Q: The target is a nucleoplasmin-like domain-containing protein from Pisolithus.

Target sequence: MSTGSIQEFESKVKVIKTEHGDAFVCALRSNDKDAKTYKIVIGPLEIDIAVDLNKLTIVIEVYAYIPFIGKVQIVKTSGNLREGIAFTIGFPPFIGGSLTLKLDGKDVVLEYSFDAFGLHFGGGIVIFALP

Starting minibinder: NNEEITFEEFRRRMRVMFRRMMRIMMRHMRRARREYGGEITEEIRRGFREDMREFFRKMYNDKEVFREMFEEMQNE

Structure prediction before any mutation:
Amino acid sequence: MSTGSIQEFESKVKVIKTEHGDAFVCALRSNDKDAKTYKIVIGPLEIDIAVDLNKLTIVIEVYAYIPFIGKVQIVKTSGNLREGIAFTIGFPPFIGGSLTLKLDGKDVVLEYSFDAFGLHFGGGIVIFALP
Amino acid sequence: NNEEITFEEFRRRMRVMFRRMMRIMMRHMRRARREYGGEITEEIRRGFREDMREFFRKMYNDKEVFREMFEEMQNE
């Protein structure tokens, strides 16, 4: 039985239908009621977020899956959900665009608009709702 | 429920995605070497983009196609 510091994800992964295919939201299994960690996959991008529920601060790491290279971190940034966090992403010549993390009421929303490998990914998804 | 999958199925889809992207890239790198002396021409870039677009369209829109692609990957 695994416990403690080993990072485990919930056994169910939320699938969100988009115009460009499925996006996936994975939640880290955690006993910490003051923090939430999610992994979001959209096309060849993985967006990892860690949210402090008291301060509403967020750390964001964006990775791209690139042939021959593998999983590459292309952004690490942070901010506060009360103000929202918008930033550019890129891995020329394959990937370019922008992401925004913000609140819509109690919903934590990821808005995205990027091109990857000649295909456009654009939309918005609700990751989770604040308590 | 129709909007959830297991974590294991998610991991499997990620593995298929990466392997297929690799195969597409290798195909176009071989084309560049064979037809253009190793130069990544606009024709190479266009062909790569078209194959990648079709891959994402098929992979996420038809689970039967997904299964068939996985089986092909196992035989290569």
């Amino acid at each position: 039985m695994s416990t403690g510091s080993i990072q485990e994800f919930e056994s169910k992964v939320k699938v969100i239908k988009t115009e460009h295919g499925d996006a996936f939201v994975c939640a880290l299994r955690s006993n910490d009621k003051d923090a939430k960690t999610y992994k979001i996959v959209i096309g060849p991008l993985e967006i990892d977020i860690a949210v402090d529920l008291n301060k509403l601060t967020i750390v964001i790491e964006v990775y791209a899956y690139i042939p021959f290279i593998g999983k590459v971190q292309i952004v690490k940034t942070s901010g506060n959900l009360r103000e929202g966090i918008a930033f550019t992403i890129g891995f020329p010549p394959f990937i370019g665009g922008s992401l925004t993390l913000k609140l819509d009421g109690k919903d934590v929303v990821l808005e995205y608009s990027f091109d990857a490998f000649g295909l456009h990914f654009g939309g918005g998804i609700v990751i989770f709702a604040l308590p | 429920n129709n909007e959830e999958i297991t974590f294991e199925e998610f991991r499997r889809r990620m593995r298929v995605m990466f392997r297929r992207m690799m195969r597409i890239m290798m195909r176009h790198m071989r084309r560049a070497r064979r037809e253009y002396g190793g130069e990544i021409t606009e024709e190479i870039r266009r062909g790569f983009r078209e194959d990648m677009r079709e891959f994402f369209r098929k992979m996420y829109n038809d689970k039967e196609v997904f299964r068939e692609m996985f089986e092909e990957m196992q035989n290569e």

A: All structures and binding effects described here are computed predictions, not laboratory measurements.

Q: The starting design is the first reference. Its F66, in helix 3, has no steady target contact. Is predicted binding lost with F66->Q?

A: No, it's preserved. The glutamine hydrogen-bonds to target D22 but brings no clear advantage, so F66 stays.

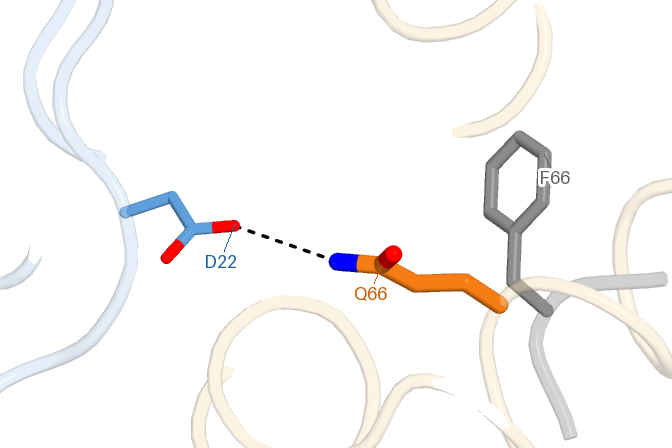
F66->Q beside target D22, with the old side chain gray, the new one orange and target residues blue. Only one of the repeated predictions is pictured each time, with dashes for its possible hydrogen bonds; the text follows the consensus of the predictions, so the two can differ.

Q: Binder N2, in the opening loop, also lacks a steady partner. Is it correct to say that N2->Q outperforms the reference in predicted binding?

A: Incorrect; performance is on par. The longer amide only grazes target V15 and I16, probably too lightly to matter.

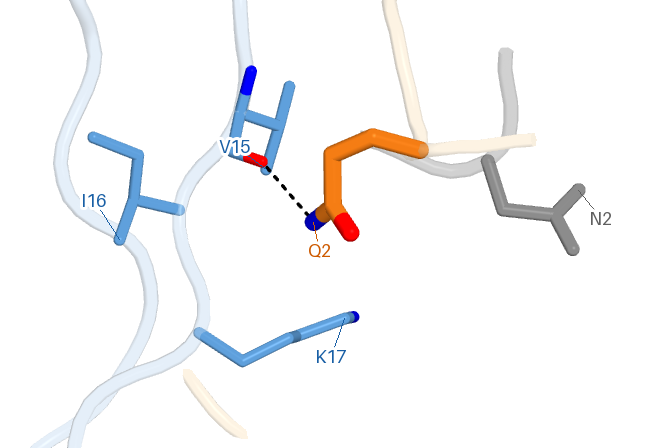
N2->Q near target V15, I16 and K17, with the old binder overlaid on the new pose.

Q: Next along the loop, E3 shares a backbone hydrogen bond with target V15. Is the E3->W mutant predicted to be a stronger binder than the reference?

A: No, equivalent. Tryptophan keeps that bond, which needs no particular side chain, and rests against target V15 and K17 without evident benefit.

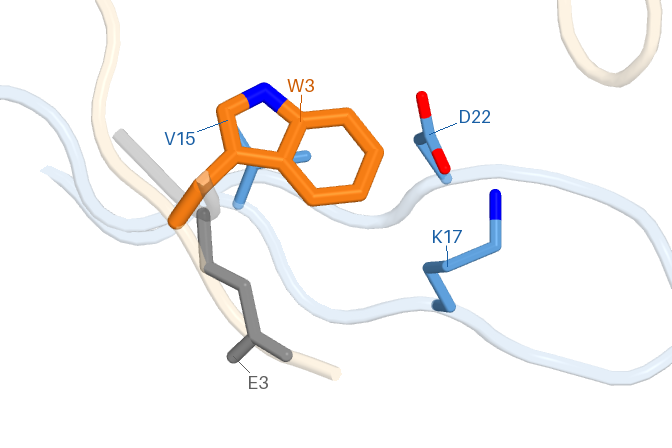
E3->W with target V15, K17 and D22.

Q: F18, in binder helix 1, lies against target Y65 and G70. In the model, does F18->W tighten or loosen the complex?

A: Neither; modelled binding is about the same. The larger ring also reaches target I66 and P67, while binder M17 loses target P44, so gain and loss may cancel.

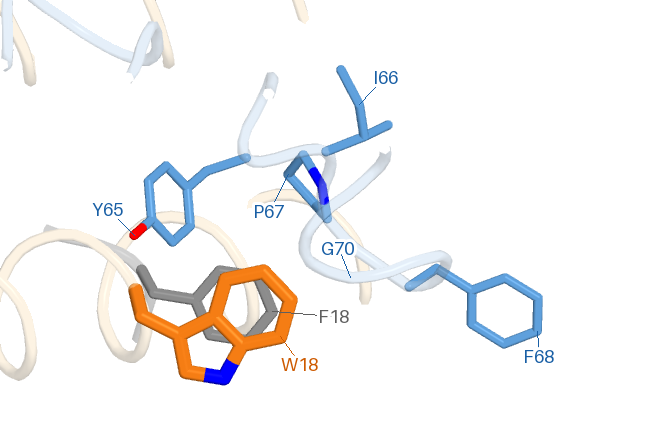
F18->W among target Y65, I66, P67, F68 and G70.

Q: M21, in the same helix, touches target P67 and F117. Can the M21->K mutant out-bind the reference in the prediction?

A: No, it falls short, and M21 stays. The mutant cannot be placed reliably, but a charged amine probably suits these nonpolar partners less than methionine does.

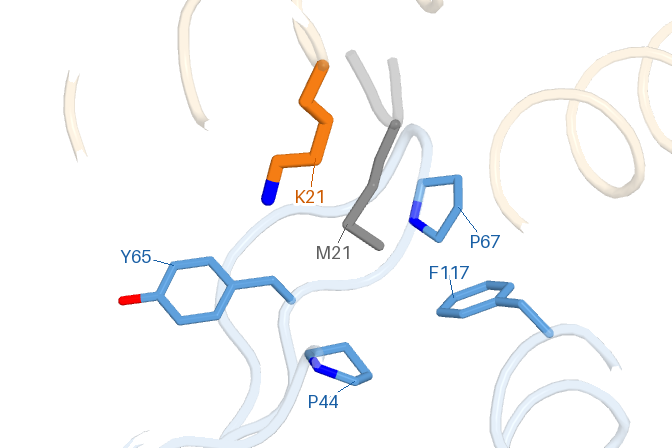
M21->K with target P44, Y65, P67 and F117.

Q: Binder loop residue I5 contacts target V13, V15 and F24, and pairs its backbone with V13. Is predicted binding lost with I5->K?

A: Yes, binding declines. The new contacts are uncertain, though putting a charge into this hydrophobic patch is a likely cause.

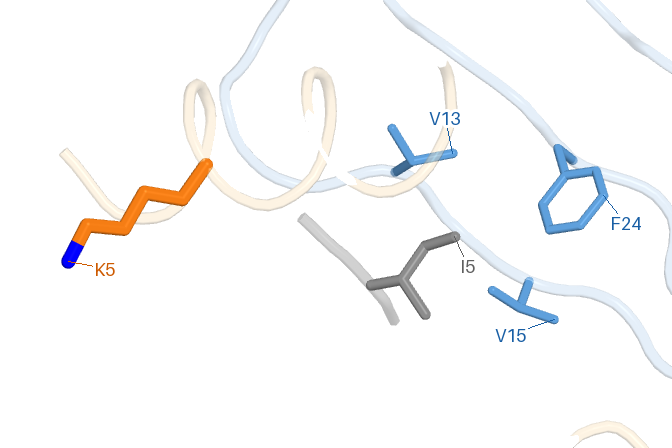
I5->K overlaid on the earlier design's pose, with target V13, V15 and F24.

Q: Its neighbour T6 only brushes target S11 and V13. Is it correct that T6->I is expected to outperform the reference?

A: Incorrect; it underperforms, with no dependable modelled arrangement. Such light contacts don't explain that. Threonine's hydroxyl may cap the start of binder helix 1, which isoleucine cannot do.

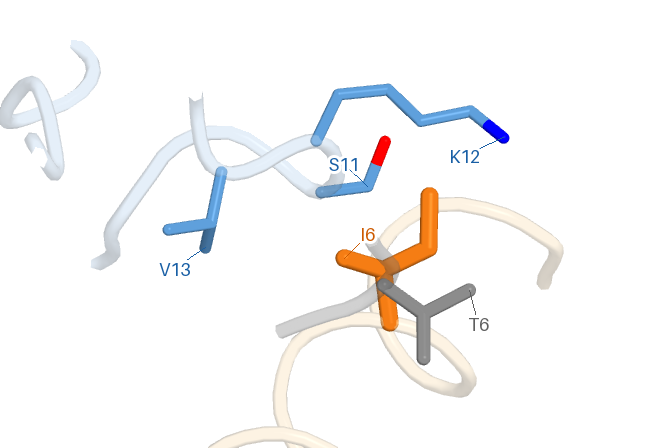
T6->I overlaid on the earlier design's pose, with target S11, K12 and V13.

Q: E4, in the same loop, leans on target K12. Is the E4->R mutant a stronger binder in the model?

A: No, equivalent. Arginine touches target K12 and V13. Tolerance of the reversed charge suggests that charge matters little here.

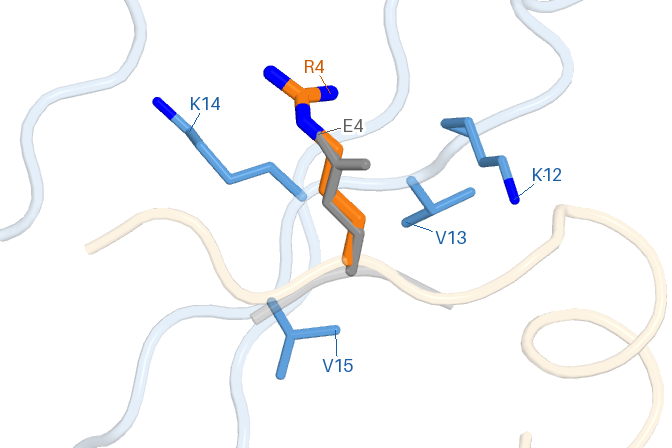
E4->R alongside target K12, V13, K14 and V15.

Q: R49, in binder helix 2, just skims target F117. Does R49->P tighten or loosen the modelled complex?

A: It loosens the complex, leaving the binder's placement unclear. Proline lacks the backbone NH needed for helical hydrogen bonding, so it probably disturbs the helix.

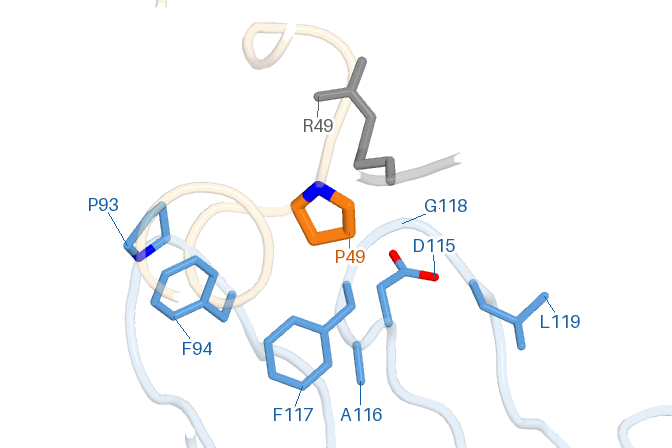
R49->P overlaid on the earlier design's pose, with target residues including F94, F117, G118 and L119.

Q: One turn along, M52 sits against target F117. Can the M52->A mutant be expected to out-bind the reference?

A: No, it falls short, and no trustworthy pose emerges. Alanine may leave a hollow at the interface or between the binder's own helices. The starting design remains the reference.

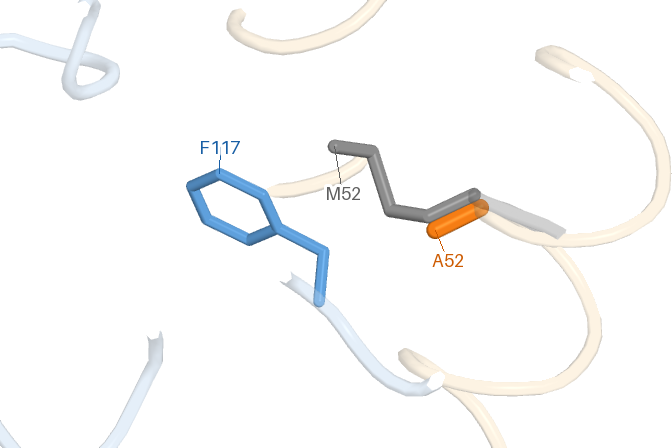
M52->A beside target F117.

Q: F7, in binder helix 1, contacts target F9, S11 and V13, with a backbone hydrogen bond to S11. Is predicted binding lost with F7->E?

A: No, it's gained, by a large margin, and this mutant becomes the reference. Glutamate forms a salt bridge with target K39, and the pose shifts. Binder E3 and I5 give up their backbone bonds to target V15 and V13, and I5 no longer rests on V13. Instead, binder E3 meets target K12, and binder E4 meets target A27 and L28. The gain may owe as much to this rearrangement as to the charge pair.

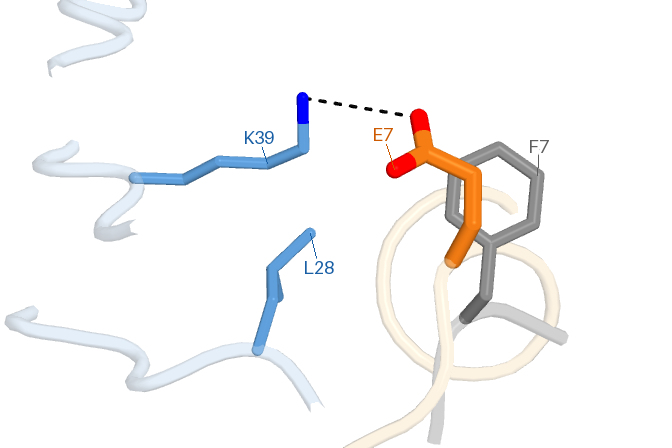
F7->E with target L28 and K39, the old binder overlaid on the new pose.

Q: In this pose, binder F18 contacts target Y65, I66, P67 and G70. Is it correct to say that F18->G outperforms the reference?

A: Incorrect; it is predicted to underperform by a wide margin, so F18 stays. Glycine holds no steady contact, and a new one between binder F70 and target S5 doesn't compensate. Since tryptophan is tolerated in the earlier pose, this patch seems to need a bulky nonpolar group. Glycine may also weaken the helix.

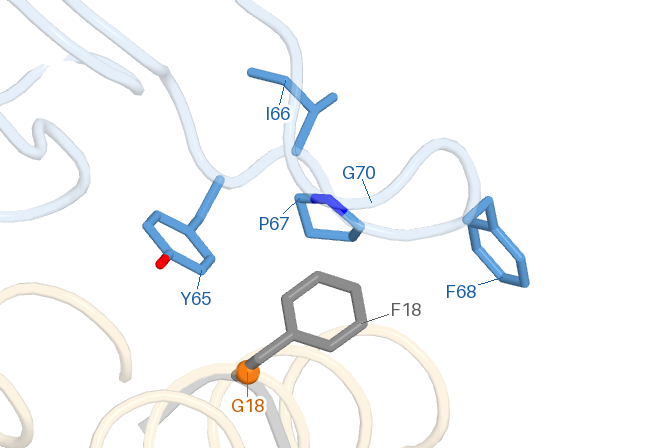
F18->G among target Y65, I66, P67, F68 and G70.

Q: M25, in binder helix 1, rests on target P67 and F68. Is the M25->A mutant predicted to bind more strongly than the reference?

A: Yes, more strongly, and the replacement is carried forward. Alanine keeps both partners, so the contacts alone don't explain the gain. Its small, helix-favoring side chain may fit this target loop more easily.

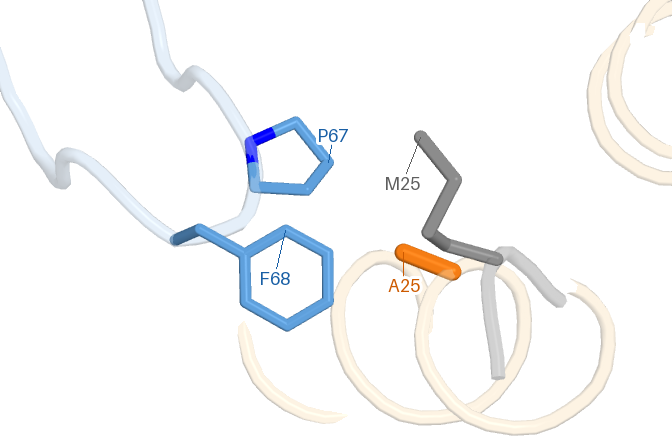
M25->A against target P67 and F68.

Q: F70, in binder helix 3, has no stable target partner in this reference. Does F70->W tighten or loosen the computed complex?

A: Neither, so F70 stays. Tryptophan reaches target G4, and binder F56 gains a backbone hydrogen bond with target D22, yet predicted binding is essentially unchanged.

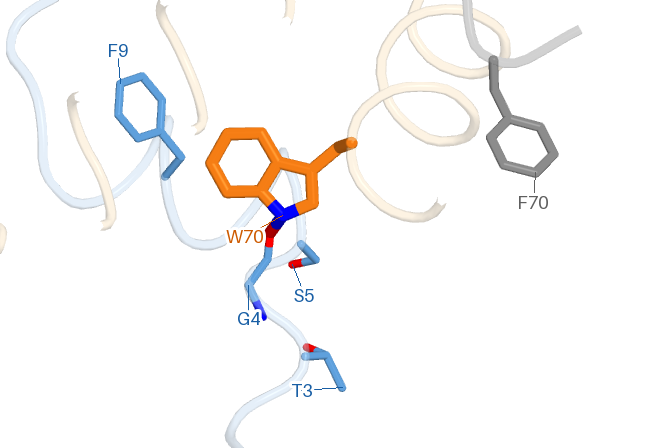
F70->W near target T3, G4, S5 and F9, the old binder overlaid on the new pose.

Q: R13, in binder helix 1, makes only glancing contact with target F9. Can the R13->F mutant out-bind the reference in the model?

A: Yes, it can, by a lot, and it becomes the reference. The ring settles against target F9 and F24, aromatic partners that likely suit it better than they suit a charged arginine. Binder N2 gains a backbone hydrogen bond to target S11, and binder T6 and M59 meet target R29 and F24, respectively. Meanwhile, binder E4 loses target L28, and binder M21 loses target F117.

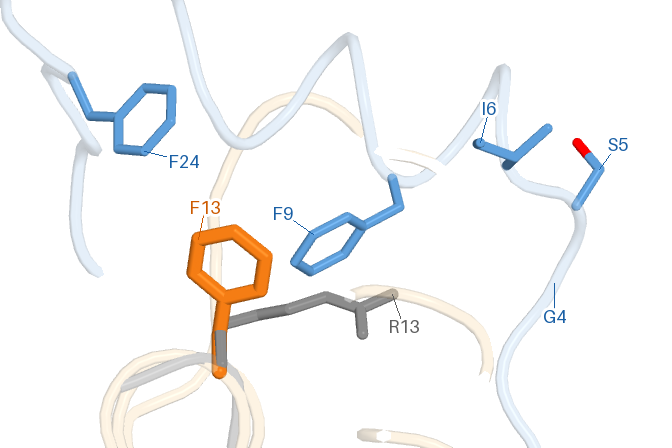
R13->F with target G4, S5, I6, F9 and F24.

Q: F48, in binder helix 2, touches target F117. Is predicted binding lost with F48->I?

A: No, it's preserved, though the replacement isn't kept. Isoleucine has no steady target contact, and binder M52 also parts from target F117, suggesting that these contacts are dispensable in this pose.

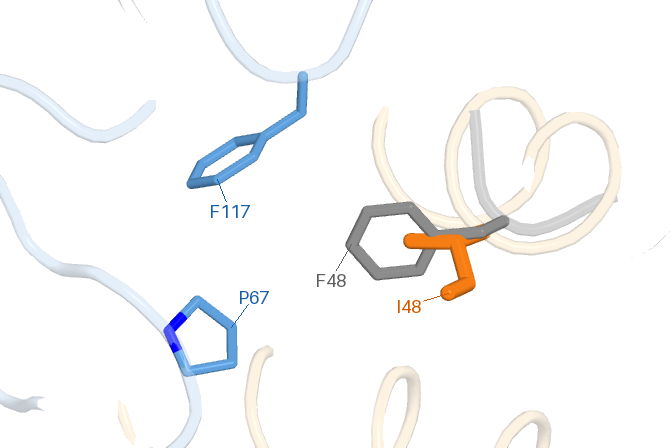
F48->I near target P67 and F117.

Q: F56, in the same helix, nestles among target G43, P44, L119 and F121. Is it correct that F56->Y outperforms the reference in predicted binding?

A: Incorrect; the two are on par. Tyrosine keeps the same partners, so the ring probably does the work and the hydroxyl adds little.

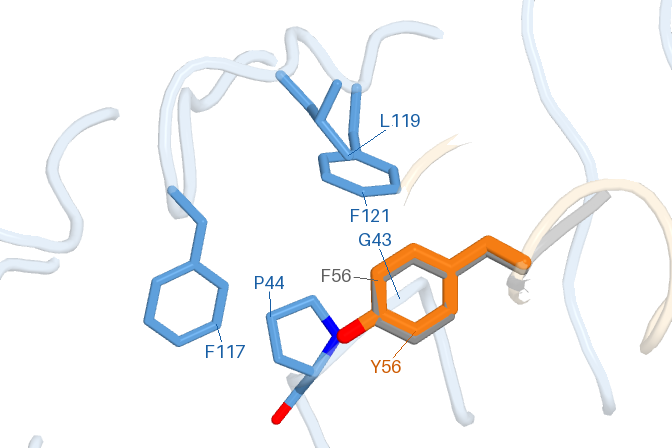
F56->Y among target G43, P44, F117, L119 and F121.

Q: Binder E4 now lies against target A27 and R29, with a backbone hydrogen bond to R29. Is the E4->Y mutant computed to be a stronger binder?

A: No, equivalent, and E4 stays. Tyrosine covers target A27, L28 and R29, but R29 loses its backbone bond with binder I5 and its contact with binder T6. As with arginine, the side chain's identity seems to matter little here.

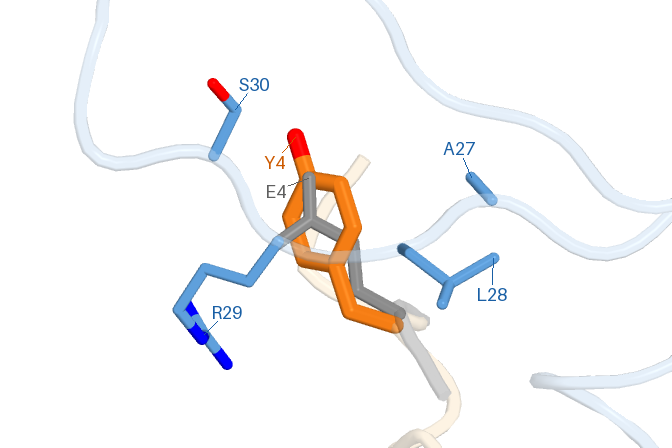
E4->Y alongside target A27, L28, R29 and S30.

Q: Which design comes out best overall?

A: The one carrying F7->E, M25->A and R13->F. It is predicted to bind far better than the start, with a confidently modelled interface.

Its sequence: NNEEITEEEFRRFMRVMFRRMMRIAMRHMRRARREYGGEITEEIRRGFREDMREFFRKMYNDKEVFREMFEEMQNE

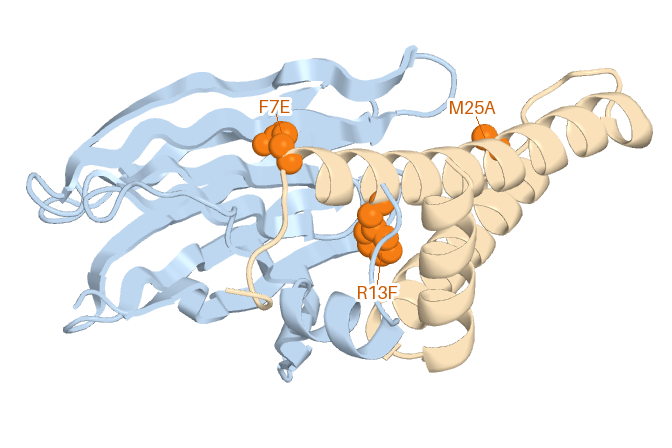
The whole final complex, with the target pale blue, the binder pale orange and side chains that differ from the start as orange spheres.

Q: What does this target want from a binder?

A: The predictions favor a largely nonpolar face on binder helix 1: an aromatic ring at 13 for target F9 and F24, another at 18 for the target stretch from Y65 to G70, methionine over lysine at 21, and a small alanine at 25 against target P67 and F68. At binder position 7 they favor glutamate, paired with target K39. In helix 2, either phenylalanine or tyrosine at 56 serves against target P44 and L119.

They disfavor stripping the side chain from binder position 18 and, at least in the starting pose, lysine at 5 or 21, isoleucine at 6, proline at 49 and alanine at 52. Extra contacts from loop positions 2 to 4 bring little. Predicted binding seems to benefit most when a side chain's size and chemistry match the patch it faces and the binder's helices stay intact.